Our target is a DUF4429 domain-containing protein, or possibly one domain of it. Here is its sequence: MAELQLEGAELVLHLSGAEKAEAVHGDLRVPLSAVRGVEVLDDTHGWTGIGVGFKVGMRVPGVATVATVRGHGEKMFIAVHGDTPRGVRVRLADAPWDEWIVGCADPEAVAATLASAS

We begin with a 66-residue minibinder that has no reliably predicted position on the target: DELAFRIRLEELMDEMLDEFERKYPGNPKLIYRAYSIFEDFGKNATTRRSAIRRYRDFVAEIEKNQ

Predicted complex (target, then binder):
Amino acid sequence: MAELQLEGAELVLHLSGAEKAEAVHGDLRVPLSAVRGVEVLDDTHGWTGIGVGFKVGMRVPGVATVATVRGHGEKMFIAVHGDTPRGVRVRLADAPWDEWIVGCADPEAVAATLASAS
Amino acid sequence: DELAFRIRLEELMDEMLDEFERKYPGNPKLIYRAYSIFEDFGKNATTRRSAIRRYRDFVAEIEKNQ
């Protein structure tokens, strides 16, 4: 499963080996200073269709979406699984992505951790 | 290995698209044309080479008309 971690002054999205293959992407890293907001999402599954933009990655219907999505002048990374319907939306600035959408089991804990670190 | 090589190629594509979007902000028609060139980029070596060539031709045409 994709997992958000703090590593020094960086926020890191760790992808599993399977997720790296599906997304054709390695782990993602941004400085904590790039984080502009963190929002808890009660339903991450609606985000897989946002923008109907250019996608680089793979999804297995009913299982997961792990992909880079571009559209309307924005670039997002989505890491969502069917068994983690809740998650976080991380807004970024001055970074290669504008947002990360990450499914996780305890999004309130993740959001609290990021708020206290930034 | 093959996965690491593919990841590096997709990172190259990301950099080209990031640069394109910085150079032509607020022009969604051009941006979506660049996206369509790369739609099949990762499928095989032939599609990848074709996308890079078409992207270079596309950028050259835009710059000629500026």
């Amino acid at each position: 499963m994709a997992e958000l971690q703090l590593e020094g002054a960086e926020l890191v999205l760790h992808l599993s080996g399977a997720e790296k293959a599906e997304a054709v992407h390695g782990d993602l890293r941004v400085p904590l200073s790039a984080v502009r907001g963190v929002e808890v999402l009660d339903d991450t599954h609606g985000w897989t269709g946002i923008g109907v933009g250019f996608k680089v990655g793979m999804r297995v219907p009913g299982v997961a979406t792990v992909a880079t999505v571009r559209g309307h002048g924005e670039k997002m990374f989505i890491a969502v699984h069917g068994d983690t319907p809740r998650g976080v939306r991380v807004r970024l600035a001055d970074a290669p992505w504008d947002e990360w959408i990450v499914g996780c089991a305890d999004p309130e804990a993740v959001a609290a951790t990021l708020a206290s670190a930034s | 290995d093959e996965l690491a090589f593919r990841i590096r190629l997709e990172e190259l594509m990301d950099e080209m698209l990031d640069e394109f979007e910085r150079k032509y902000p607020g022009n969604p028609k051009l941006i979506y044309r660049a996206y369509s060139i790369f739609e099949d980029f990762g499928k095989n070596a032939t599609t990848r080479r074709s996308a890079i060539r078409r992207y270079r031709d596309f950028v050259a045409e835009i710059e000629k008309n500026q």

The site takes in the target's helix and loop from Lys20 to Gly26, along with strands bearing Phe54, Arg70 and Lys75. Keep in mind that every structure and binding effect here is computed, not measured. We compare each variant with its parent, the best design so far.

## Variant 1: Glu10Asn

We start in the binder's first helix, where Glu10 has no contacts we can trust. Glu10Asn yields a binder predicted to grip the target more firmly, and it becomes the parent. Asn10 rests against the target's Val24 and hydrogen-bonds to its backbone. A short, neutral amide probably suits that spot better than a charged carboxylate, which is costly to remove from water.

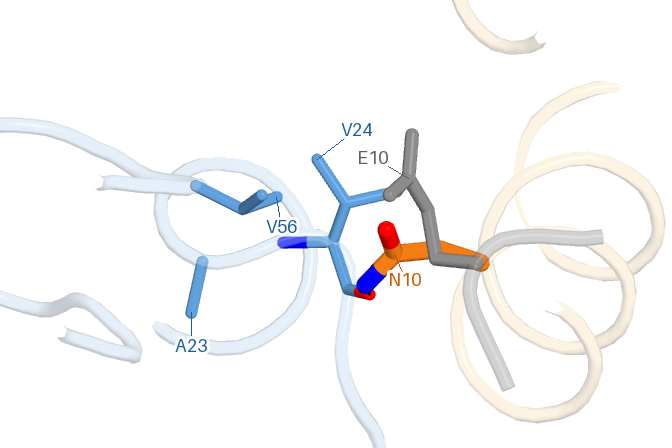
Glu10Asn is shown with the old side chain in gray, the new one in orange, and target residues Ala23, Val24 and Val56 in blue. Each close-up shows one of several predicted models, with close polar atoms joined by dashes; the discussion ignores those that don't recur across predictions.

## Variant 2: Ile7Val/Glu21Ser/Tyr35Phe

The binder's Ile7 nestles against target Lys20, Val24 and His25. Its Glu21 forms a salt bridge with target Arg70, and its Tyr35 lies against target Phe54 and Arg70. With these substitutions, predicted affinity worsens sharply, and no dependable binding position remains. Each removes atoms from a contacting side chain, so any could be responsible.

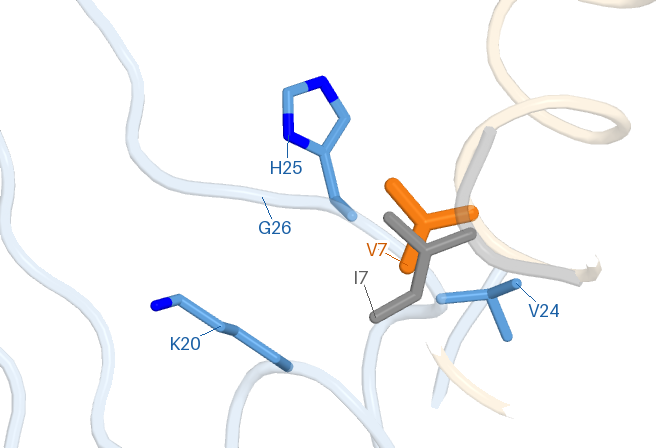
Ile7Val is shown with target Lys20, Val24, His25 and Gly26.

## Variant 3: Leu17Tyr

Leu17, in the binder's first helix, leans on the target's Arg70. With tyrosine there, modelled engagement fades, so we keep leucine. The new contacts are uncertain, but the larger ring may fit poorly beside the arginine.

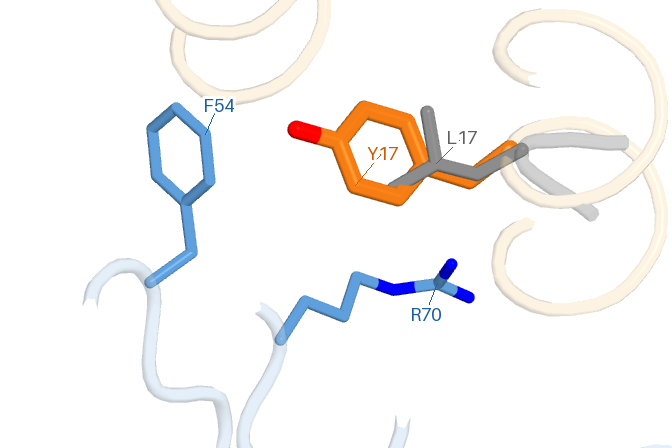
Leu17Tyr appears beside target Phe54 and Arg70.

## Variant 4: Asn10Trp/Asp18Tyr

In the parent, Asn10 holds the target's Val24, and Asp18 forms salt bridges with target Arg70 and Lys75. This pair of aromatic substitutions is predicted to be unfavorable to binding. No clear docking emerges, perhaps because of added bulk, lost negative charge, or both.

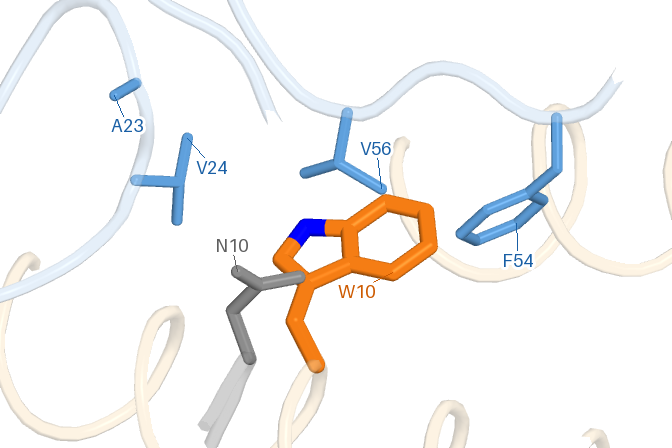
Asn10Trp is drawn with target Ala23, Val24, Phe54 and Val56.

## Variant 5: Ile7Val/Asp14Ala

Again we trim the binder's Ile7, next to target Val24. We also replace its Asp14, which pairs with the charges of target Arg70 and Lys75 and makes a backbone hydrogen bond to that arginine. The variant is expected to associate far less readily than the parent, and it cannot be placed reliably. Alanine cannot form salt bridges, a plausible cause, though valine may contribute.

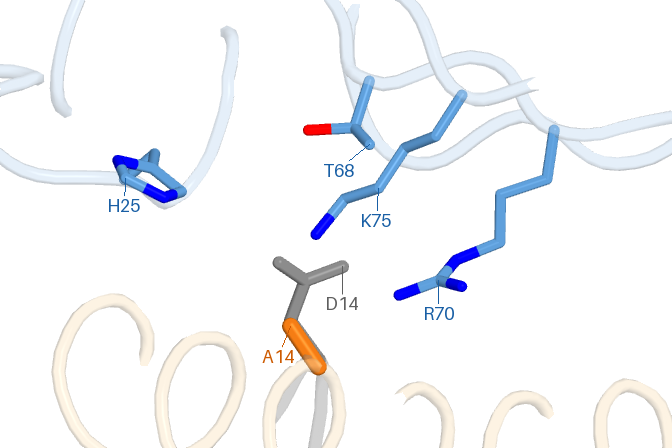
Asp14Ala is laid onto the parent's pose, with target His25, Thr68, Arg70 and Lys75.

## Variant 6: Phe41Ile

Now to the binder's second helix, where Phe41 makes no lasting contact with the target. Phe41Ile gives a firmer predicted grip, and we carry it forward. Isoleucine makes no lasting contact either, so the interface doesn't explain the gain. The binder's own helices may simply fit together better.

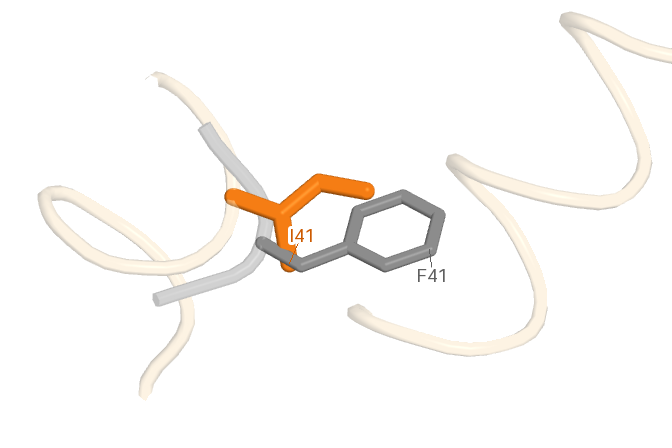
Phe41Ile is shown with no target residue close enough to draw.

## Variant 7: Asn10Glu/Asp18Trp

Here the binder's Asn10, bonded to the backbone of target Val24, reverts to glutamate, while its Asp18, partner to target Arg70 and Lys75, becomes tryptophan. Computed affinity drops steeply, leaving no convincing complex. Undoing an earlier gain and giving up salt bridges probably both hurt.

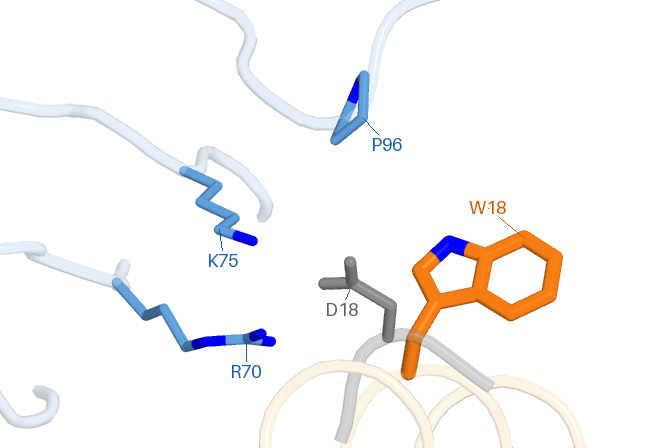
Asp18Trp appears with target Arg70, Lys75 and Pro96.

## Variant 8: Glu15Arg/Gly26Asp

The binder's Glu15 sits in its first helix and its Gly26 in a loop, and neither touches the target consistently. Predicted engagement intensifies, so both substitutions join the parent. The new residues form no consistent contacts, and binder Leu17 even loses one with target Phe54. An effect on the binder's own fold or charge is possible, but we can't credit either substitution alone.

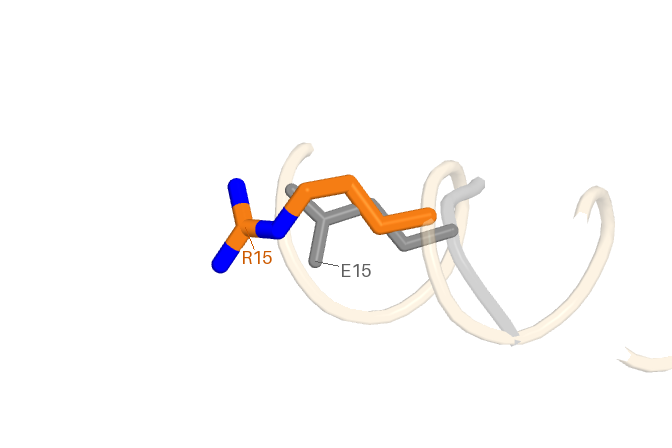
Glu15Arg is shown with no target residue within drawing range.

## Variant 9: Arg6Val/Ile7Gln/Asp14Tyr

The binder's Arg6 and Ile7 both press against target Val24, while its Asp14 pairs with target Arg70 and Lys75. This combination is computed to be very unfavorable to binding, with no settled arrangement on the target. It probably disturbs the nonpolar packing and the charge pairing at once.

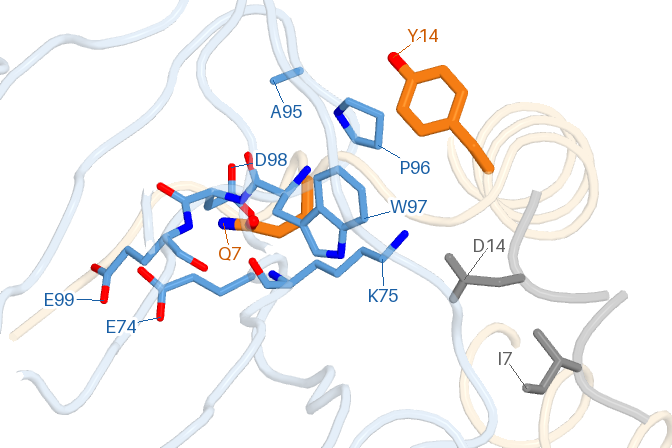
Ile7Gln and Asp14Tyr are overlaid on the parent's pose, with target residues including Glu74, Lys75, Pro96 and Trp97.

## Variant 10: Ile7Val/Asp14Gln/Asp18Gln

Suppose we shorten the binder's Ile7, beside target Val24, and neutralize both of its aspartates facing target Arg70 and Lys75. The variant is predicted to associate much less readily, and its contacts can't be assigned. Glutamine can still hydrogen-bond, which suggests that charge itself matters, although Ile7Val again clouds the inference.

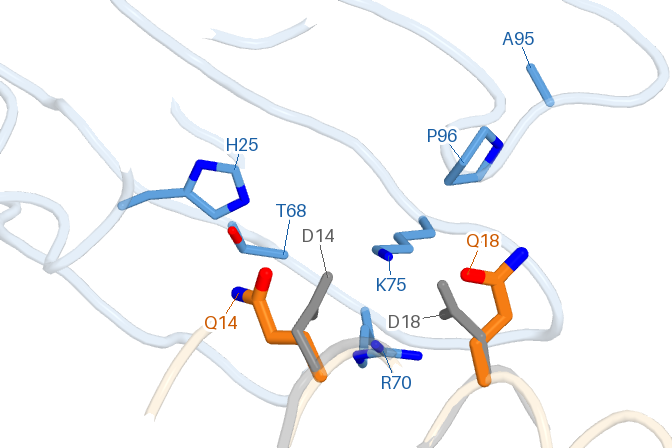
Asp14Gln and Asp18Gln are placed on the parent's pose, with target residues including Thr68, Arg70 and Lys75.

## Variant 11: Ile7Glu

This time we change only the binder's Ile7, which lies against target Lys20, Val24 and His25. Ile7Glu yields a binder with a far weaker modelled grip. Glu7 still touches target Val24 and His25, but no longer Lys20. Binder Asn10 loses its packing against target Val24, and binder Glu11 lets go of target His25 and Gly26.

Elsewhere, the binder's Leu17 reaches target Phe54, and its Tyr32 and Tyr35 reach target Gly53, evidently without compensating. A charge in this nonpolar position seems to loosen the hold on the target's loop.

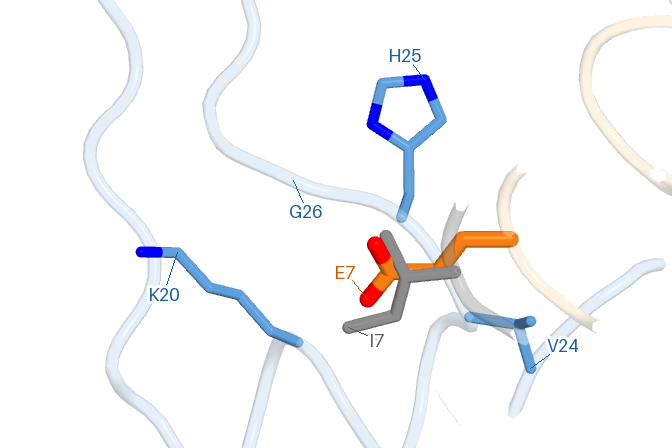
Ile7Glu is drawn with target Lys20, Val24, His25 and Gly26.

## Variant 12: Asn10Lys/Ile41Phe/Arg49Ala

Of these binder residues, Asn10 touches target Val24, while Ile41 and the third helix's Arg49 have no regular target partner. Predicted affinity worsens greatly, and the binding position becomes uncertain. The likely reason is that two earlier gains, Asn10 and Ile41, disappear together.

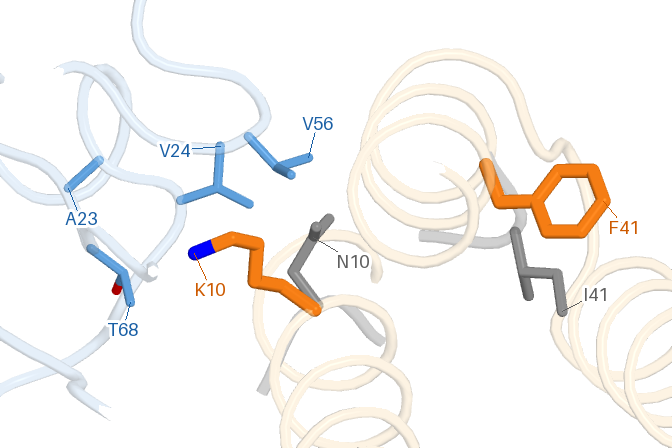
Asn10Lys and Ile41Phe are shown with target Ala23, Val24, Val56 and Thr68.

## Variant 13: Ser36Pro/Arg49Ala/Ile62Val

Ser36, in the binder's second helix, only grazes target Phe54. Arg49 and Ile62, in its third, make no sustained target contact. Modelled engagement strengthens, and we keep all three substitutions.

None of the new residues holds the target, but binder Met13 and Leu17 now meet target Phe54, and binder Tyr32 meets target Gly53. Proline can bend a helix and may reposition these side chains, though its effect isn't isolated.

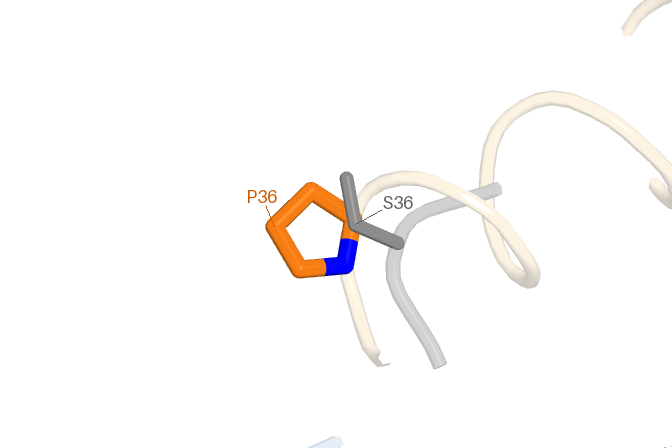
Ser36Pro appears with no target residue near enough to include.

## Variant 14: Met13Tyr/Asp14Leu

The binder's Met13 rests on target Phe54, and its neighbor Asp14 bridges to target Arg70 and Lys75. Replacing both is predicted to be strongly unfavorable, and no trustworthy complex results. Leucine resembles aspartate in shape but lacks its charge, which may explain the loss. Tyrosine might also crowd the target's ring.

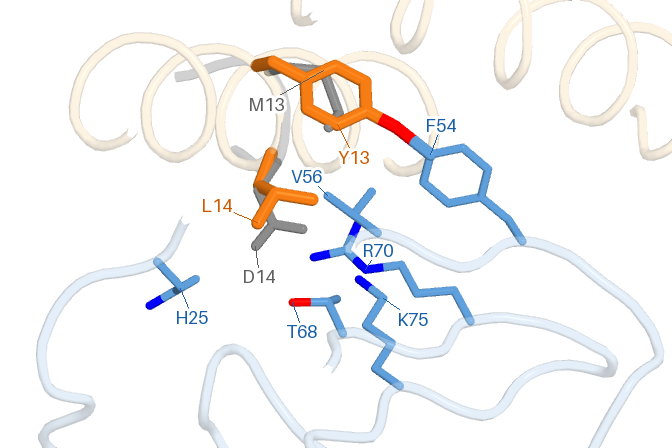
Met13Tyr and Asp14Leu are drawn with target residues including Phe54, Arg70 and Lys75.

## Variant 15: Asn10Ile/Tyr35Val/Glu39Ile

In the parent, Asn10 bonds to target Val24, Tyr35 covers target Gly53, Phe54 and Arg70, and Glu39 touches target Phe54. The variant is expected to associate far less readily, and its placement is unresolved. Isoleucine's side chain offers no hydrogen bond and valine lacks tyrosine's reach, so these more hydrophobic residues probably sacrifice specific fit.

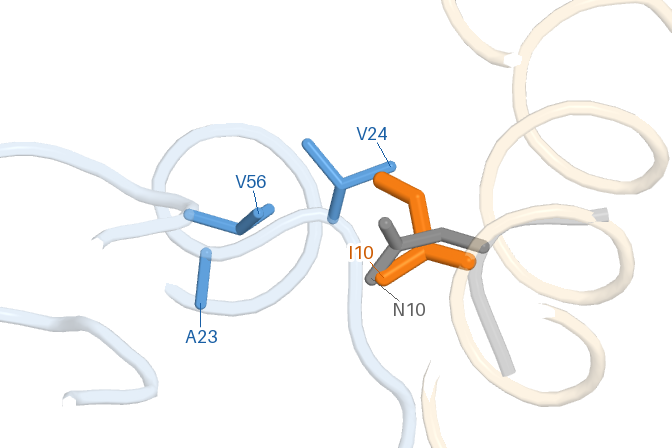
Asn10Ile is laid onto the parent's pose, with target Ala23, Val24 and Val56.

## Variant 16: Asn10Tyr/Glu11Arg/Glu21Asp

The binder's Asn10 and Glu11 hydrogen-bond to the target's backbone at Val24 and Gly26, respectively, and Glu11 also touches target His25. Binder Glu21 pairs with target Arg70. Predicted engagement fades markedly, with no well-defined docking. Added bulk, a reversed charge and a shorter acid could each play a part.

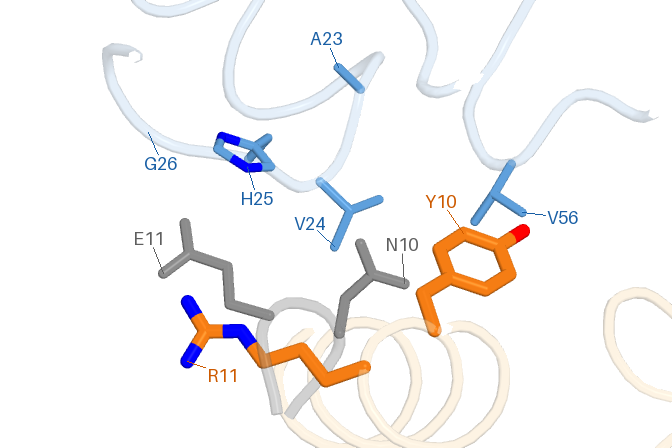
Asn10Tyr and Glu11Arg appear with target Ala23, Val24, His25, Gly26 and Val56.

## What this target wants

Our best design is variant 13, predicted to bind far better than the start, with a confidently modelled interface. It carries Glu10Asn/Glu15Arg/Gly26Asp/Ser36Pro/Phe41Ile/Arg49Ala/Ile62Val, and its sequence is: DELAFRIRLNELMDRMLDEFERKYPDNPKLIYRAYPIFEDIGKNATTRASAIRRYRDFVAEVEKNQ

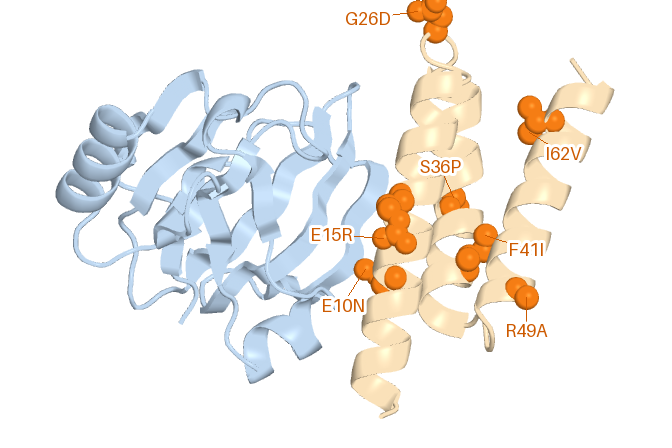
The whole complex shows the target in pale blue and the binder in pale orange, with side chains changed from the start as orange spheres.

The predictions favor a binder whose first helix does most of the work. At one end, Leu3 meets target Ala21, while Arg6 and a nonpolar Ile7 lie against target Val24. The binder's small, neutral Asn10 and its Glu11 hydrogen-bond to the backbone of the target's loop. Farther along, the acids Asp14, Asp18 and Glu21 pair with target Arg70, the aspartates also reaching target Lys75. The binder's Met13, Leu17, Tyr35 and Glu39 supply packing around target Phe54, and its Tyr32 bonds to the backbone of target His72.

What should you avoid in the binder? Single substitutions argue against glutamate at positions 7 and 10, and against aromatic rings at 17 and 41. Every variant that removes the charge at 14 or 18, or replaces Asn10, also fares worse, though always alongside other changes. So the predictions favor keeping the nonpolar fit, backbone hydrogen bonds and acidic stripe intact, while exploring positions outside the interface that may support them.